Target, elongation factor 1-beta from Archaeoglobus fulgidus: MGSVMMKIRVMPSDVDVDLNEVLEKIKNIQMEGVEIRDSAIQPIAFGLKAIVLMAVMPDMEGIGDRYIEEIGKIEGVESVEIEDMELL

Starting binder, a nanobody (VHH) of 119 residues: ELQLVESGGGLVQAGGSLTVSCAASGFPLSGNFVGWSRQAPGKERELVAAITAGGKTYYADTVKGRFTISRDNAKNTLYLQMNSLKPEDTAMYYCAKDEFTFDSYSWYWGQGTQVTVSG

Computed backbone of the complex, before any changes:
Amino acid sequence: MGSVMMKIRVMPSDVDVDLNEVLEKIKNIQMEGVEIRDSAIQPIAFGLKAIVLMAVMPDMEGIGDRYIEEIGKIEGVESVEIEDMELL
Amino acid sequence: ELQLVESGGGLVQAGGSLTVSCAASGFPLSGNFVGWSRQAPGKERELVAAITAGGKTYYADTVKGRFTISRDNAKNTLYLQMNSLKPEDTAMYYCAKDEFTFDSYSWYWGQGTQVTVSG
């Protein structure tokens, strides 16, 4: 069974969003087979920071889109951007 | 191929206004974090304005209230409206797109357009 690694950036809605709280909510998303392999908070510009994630999940139709959608529902998230997708 | 082509620079009197433009190709502006940087002779390049994929705008303190960033997604063109220009705003102005990986963050720049504020 194949897996996909998604490299994702989560942009906050404002500079004063607590990204540690957002990251904890991301970690609490209950989706079978989805695992966060690594995460970091990356400085951007103008005091803005973003969360960058490496997430591994089953290579199944729609699971990546659903994960992105779930992250986007979290309060304080403006956008979720995919940098890369890699089959494992 | 990713390209950023700036235009609209020129000579303007202090207190005046000018709009610079950036035609982007190879990627959509609406899906990216994009902005404007400037570099005066002998100075480091500085990011002065940016707009997120979601449309939120950010400005350096030195230009806040005087500069307005905007984009036209249909034309894939980014704008910087500069009002109340000062001699200190004299610089080469570059359109910019951010680039990220998990380990790094950087900006891709265009060729630039010269803005000179006299007086």

The site lay across the target's β-strands and adjoining loops. From the binder's CDR3, F102 rested on target D38–A40 and V52–M54, F100 lay against target R9 and E83, and D98 formed a salt bridge with that arginine. Binder L47, A50 and Y58 gathered around target F46, while binder K56 paired with target D14.

Residues are numbered sequentially along each chain, not by an antibody scheme. All structures and binding outcomes described here were computed predictions, not measurements. Each variant was built on, and compared with, the best design so far, termed the template.

## Variant 1

G31H, Y59W and F102N together scored far below the starting design. Binder positions 31 and 59 remained marginal to the interface, whereas N102 gave up the phenylalanine's packing for a backbone hydrogen bond to target K7. CDR3 also lost its backbone bonds to target Q42. Removing a ring from a partly hydrophobic surface was the likeliest cause.

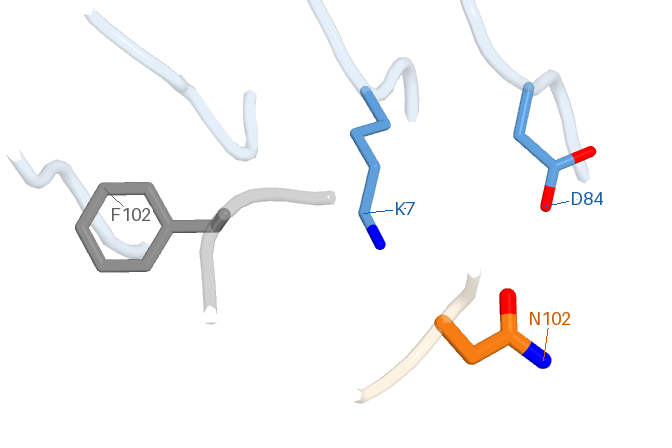
F102N near target K7 and D84 (blue), with the old side chain in gray, the new in orange, and the old binder superposed on the new pose. Only one of the repeated predictions is pictured each time, with dashes for its possible hydrogen bonds; only those that persist from model to model count as bonds in the text.

## Variant 2

The pair T52L and F102Y was predicted to destabilize the complex. In CDR2, L52 traded a hydrogen bond to target E78 for nonpolar contact with target L48. Binder Y102 stayed on target V52–M54 but left D38–A40, and CDR3 again lost its hold on target Q42. This rearrangement may have outweighed the new contacts.

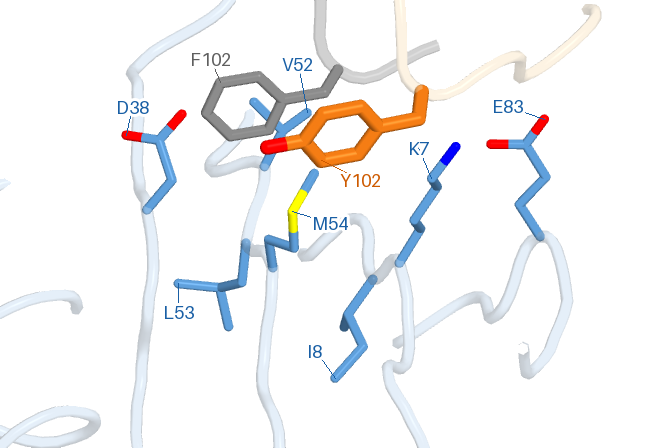
F102Y among target K7, D38, V52, L53, M54 and E83.

## Variant 3

With Y59L and S104Q, the design scored below the template. Binder position 59 still only grazed target F46. In CDR3, Q104 lacked the serine's backbone hydrogen bond to target Q42, and the corresponding bond from binder T101 also disappeared, suggesting that the longer side chain disturbed the loop's fit against this strand.

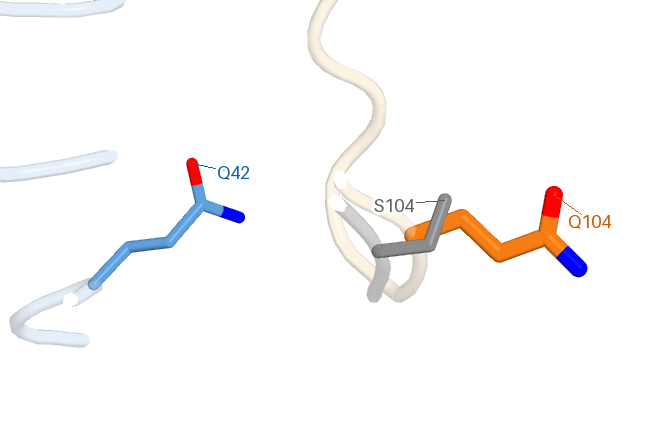
S104Q beside target Q42.

## Variant 4

Combining K56R, F100E and Y105L was predicted to destabilize the complex severely. The binder could not be placed reliably, so its new contacts were unknown. Aromatic rings had been removed from CDR3, and a glutamate at binder position 100 might have been repelled by target E83, against which the phenylalanine had rested.

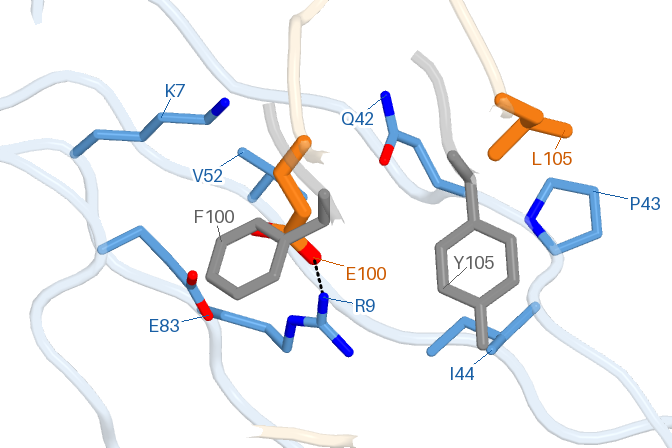
F100E and Y105L with target R9, Q42, I44 and E83.

## Variant 5

The CDR2 substitutions T52I, G55N and Y59V scored far below the template. No dependable binding geometry emerged. Isoleucine could not supply the threonine's hydroxyl for bonding to target E78, and losing glycine may have strained the loop, but the modest former contacts did not explain so large a decline.

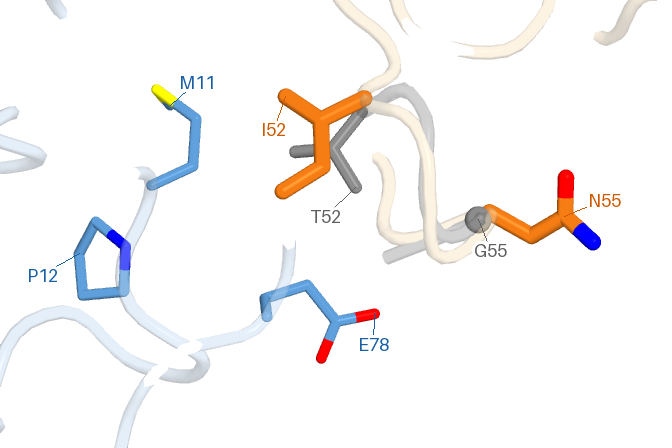
T52I and G55N near target M11, P12 and E78.

## Variant 6

T101N and F102Q, adjacent in CDR3, were predicted to destabilize the complex greatly. The binder's placement was uncertain. Its T101 had bonded to target Q42 through the backbone, which asparagine could in principle preserve, so suspicion fell mainly on the polar amide replacing the ring that had covered target V52–M54.

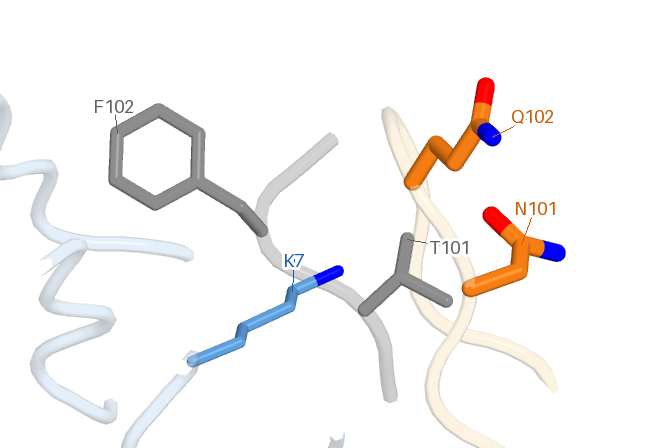
T101N and F102Q near target K7, with the old binder overlaid on the new pose.

## Variant 7

A variant carrying T52L and F100W scored above the starting design and became the template. Where binder F100 had met target R9 and E83, tryptophan also reached I8, V52, E81 and I82, and hydrogen-bonded to E81. An indole offers a broader face and an NH donor, which plausibly suited this mixed nonpolar and acidic surface. Binder L52 again met target L48, and binder Y58 gained a hydrogen bond to target D14. Tryptophan seemed the main contributor, although it was not tested alone.

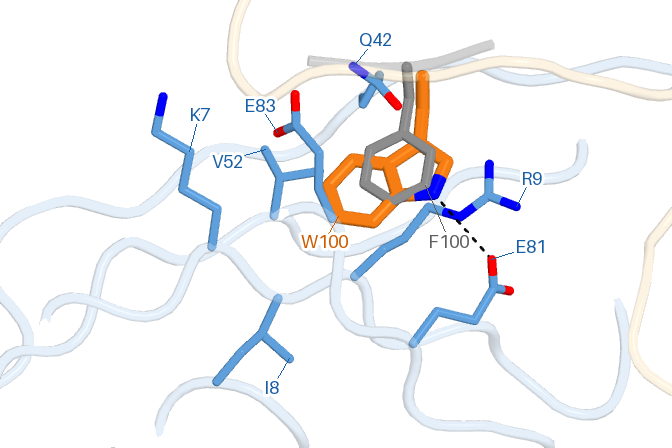
F100W among target I8, R9, V52, E81 and E83.

## Variant 8

The reversion W100F, made together with F102G, scored far below the new template. The prediction settled on no reliable arrangement. Phenylalanine lacked the indole's hydrogen-bond donor, and glycine left no side chain to cover target V52–M54, so CDR3 probably lost much of its complementarity.

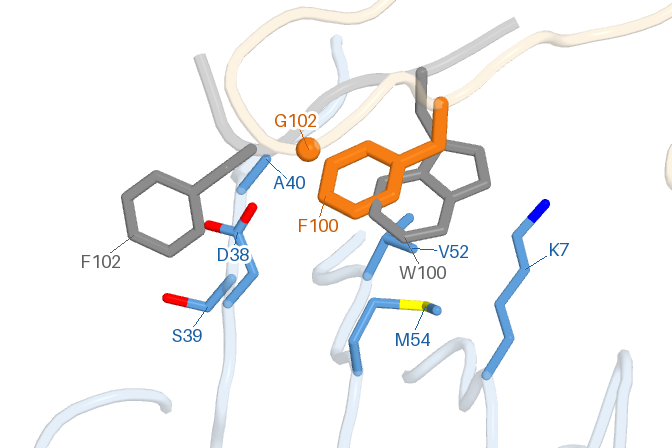
W100F and F102G with target K7, D38–A40, V52 and M54, the old binder superposed on the new pose.

## Variant 9

G54D and Y105F were predicted to destabilize the complex. Binder F105 preserved the tyrosine's contacts with target Q42 and I44. In CDR2, D54 kept the backbone bond to target E78 but brought a carboxylate close to that glutamate, making repulsion a reasonable explanation. Binder F102 also lost its backbone bond to target E83.

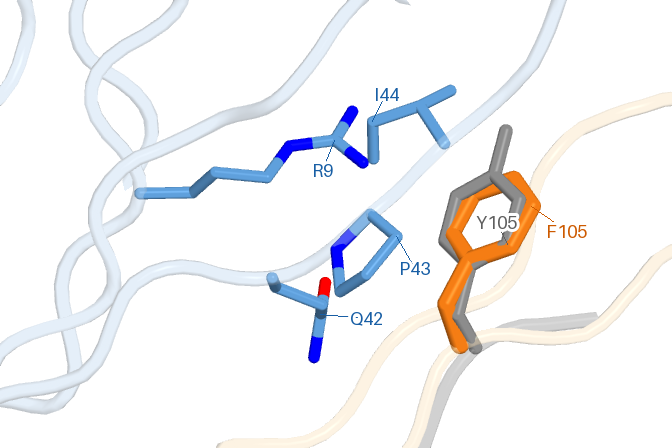
Y105F beside target R9, Q42, P43 and I44.

## Variant 10

Introducing A53N, Y58I and W100I gave a design that scored far below the template. Its contacts could not be assigned with confidence. Isoleucine offered neither the flat face nor the polar group with which binder Y58 had engaged target D14, V15, F46 and L48, and it was much smaller than W100. Either loss could have mattered.

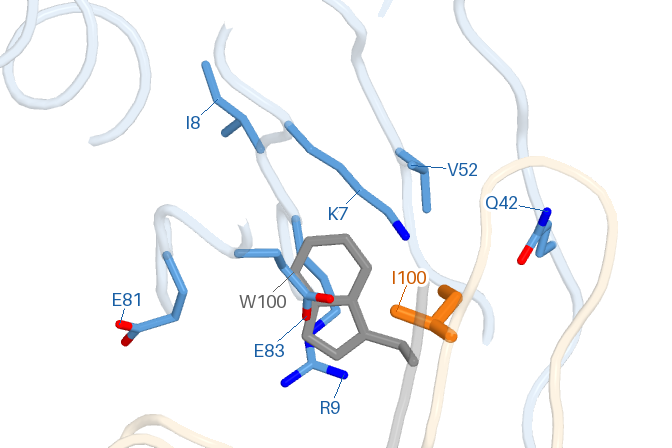
W100I among target I8, R9, V52, E81 and E83.

## Variant 11

A53V, Y58F and F102Y scored slightly above the template and were carried forward. Binder Y102 retained the ring's packing and added hydrogen bonds to target D38 and the backbone of S39, as suits a hydroxyl at the polar rim of a hydrophobic patch. Binder F58 lost the bond to target D14 but stayed against F46, while binder V53 only brushed target E78 and S79. The contrast with variant 2 suggested that tyrosine's fit depended on its neighbours, possibly binder W100.

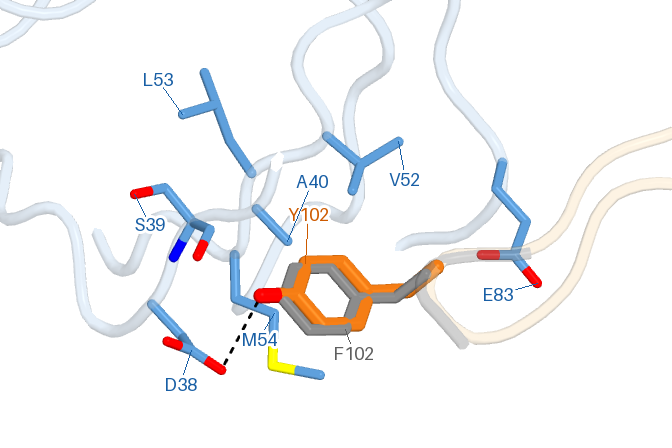
F102Y with target D38–A40, V52–M54 and E83.

## Variant 12

With G31R, S104G and Y105S, the design scored about level with the template, which was retained. Binder R31 scarcely reached target E81. In CDR3, G104 lost the backbone bond to target Q42, yet S105 still met target Q42 and I44, implying that a ring was dispensable there. A new backbone bond from binder V53 to target E78 may have offset the loss.

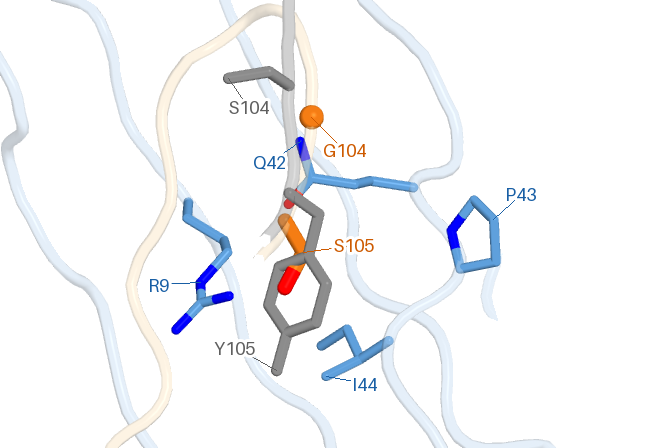
S104G and Y105S near target R9, Q42, P43 and I44.

## Variant 13

A50M, K56Y and W100Y were predicted to destabilize the complex strongly. No trustworthy pose was obtained. Methionine may have crowded target F46, tyrosine could not replace the lysine's salt bridge to target D14, and the smaller ring at binder position 100 probably covered less surface. These effects could not be separated.

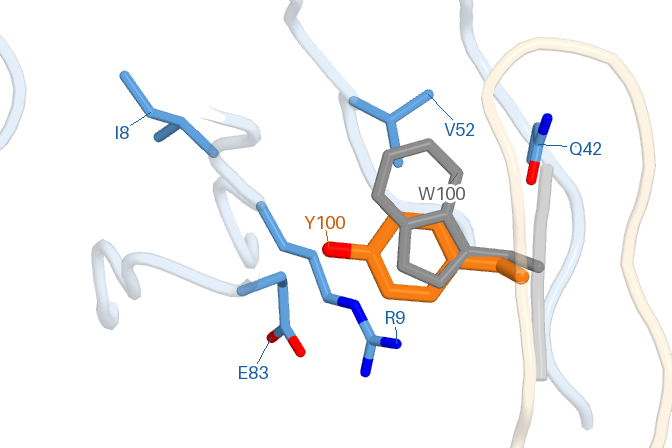
W100Y with target I8, R9, Q42, V52 and E83, the old binder overlaid on the new pose.

## Variant 14

The combination of D98N, S104G and Y105S was predicted to stabilize the complex and became the template. Binder N98 replaced the salt bridge to target R9 with a hydrogen bond. Binder G104 kept the backbone bond to target Q42, S105 preserved the tyrosine's contacts, and binder L52 and V53 closed on target E78.

Variant 12 had carried G31R instead of D98N but was otherwise identical, which pointed to the asparagine unless R31 had masked a benefit. A neutral amide may have suited a site where target R9 lay near acidic residues: binder D98 had approached target E81 in variants 3 and 9.

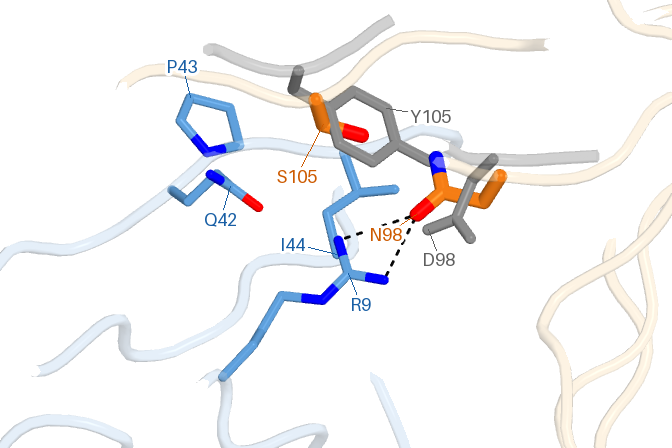
D98N and Y105S with target R9, Q42, P43 and I44.

## Variant 15

Y59L, T101R and Y102F left predicted stability essentially unchanged and were not adopted. Binder R101 gained a salt bridge to target E83, whereas F102 lost the tyrosine's hydrogen bonds, and binder L52 and V53 withdrew from target E78. Binder position 59 stayed peripheral. The gains and losses may have cancelled.

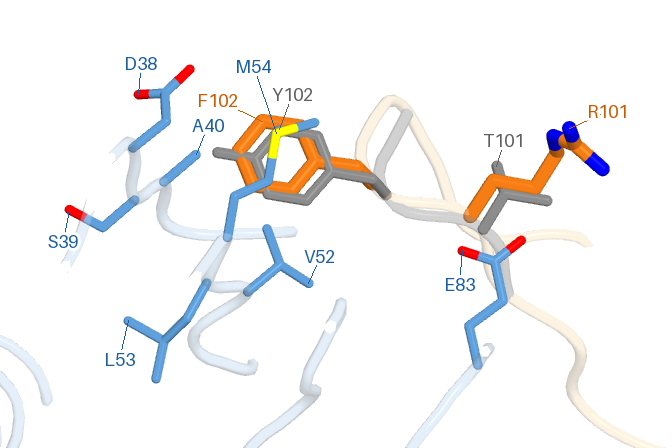
T101R and Y102F among target D38–A40, V52–M54 and E83.

## Variant 16

Y59M paired with W100D scored far below the template. Binder M59, like the tyrosine, merely skimmed target F46. Of the tryptophan's broad footprint, D100 retained only contact with target R9. Lost packing and a negative charge near target E81 and E83 probably accounted for the decline.

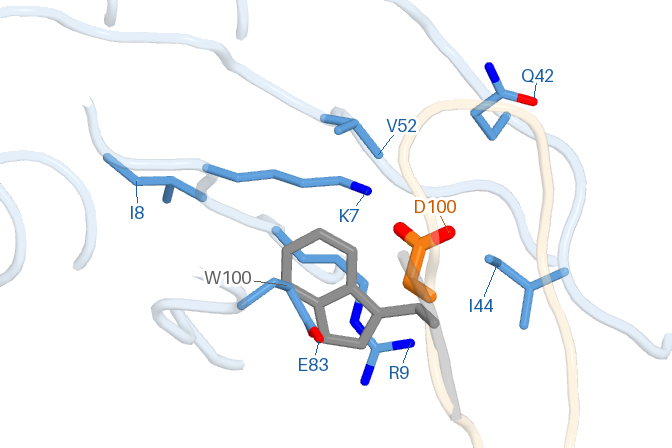
W100D with target K7, I8, R9, V52 and E83.

## Variant 17

F58L, N98W and G104T were predicted to destabilize the complex substantially. Binder L58 maintained contact with target V15, F46 and L48. Binder W98 lay against target R9 and I44 without the asparagine's hydrogen bond, and T104 lost the backbone bond to target Q42. Added bulk may have shifted CDR3, since binder W100 and Y102 now bonded to that glutamine.

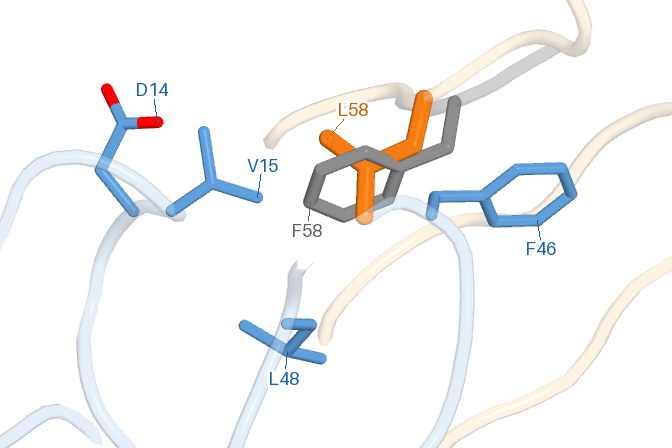
F58L beside target D14, V15, F46 and L48.

## The final design and the target's preferences

Variant 14 was the best design overall and scored far above the start, with a confidently predicted interface. It carried T52L, A53V, Y58F, D98N, F100W, F102Y, S104G and Y105S.

Final binder: ELQLVESGGGLVQAGGSLTVSCAASGFPLSGNFVGWSRQAPGKERELVAAILVGGKTFYADTVKGRFTISRDNAKNTLYLQMNSLKPEDTAMYYCAKNEWTYDGSSWYWGQGTQVTVSG

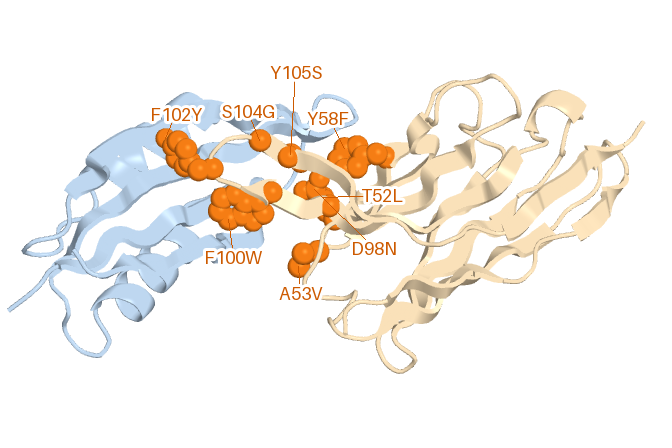
The whole final complex, with the target in pale blue, the binder in pale orange, and side chains differing from the start as orange spheres.

The predictions favored a binder anchored by large aromatic side chains in CDR3: tryptophan at position 100, spanning target I8, R9, V52 and E81–E83, and tyrosine or phenylalanine at 102, covering target V52–M54 beside D38. Around these, they favored a neutral hydrogen-bonding residue at 98, facing target R9, and glycine or serine at 104, where the backbone met target Q42. Serine sufficed at binder position 105.

In CDR2, the best-scoring designs placed leucine at 52 and an aromatic ring at 58 against the hydrophobic surface of target F46 and L48, and kept K56 opposite target D14. The predictions disfavored smaller or acidic residues at binder position 100, amides or glycine at 102, larger side chains at 104, and a carboxylate beside target E78. Because substitutions always came in groups, these preferences remained inferences, best supported for the aromatic residues at 100 and 102.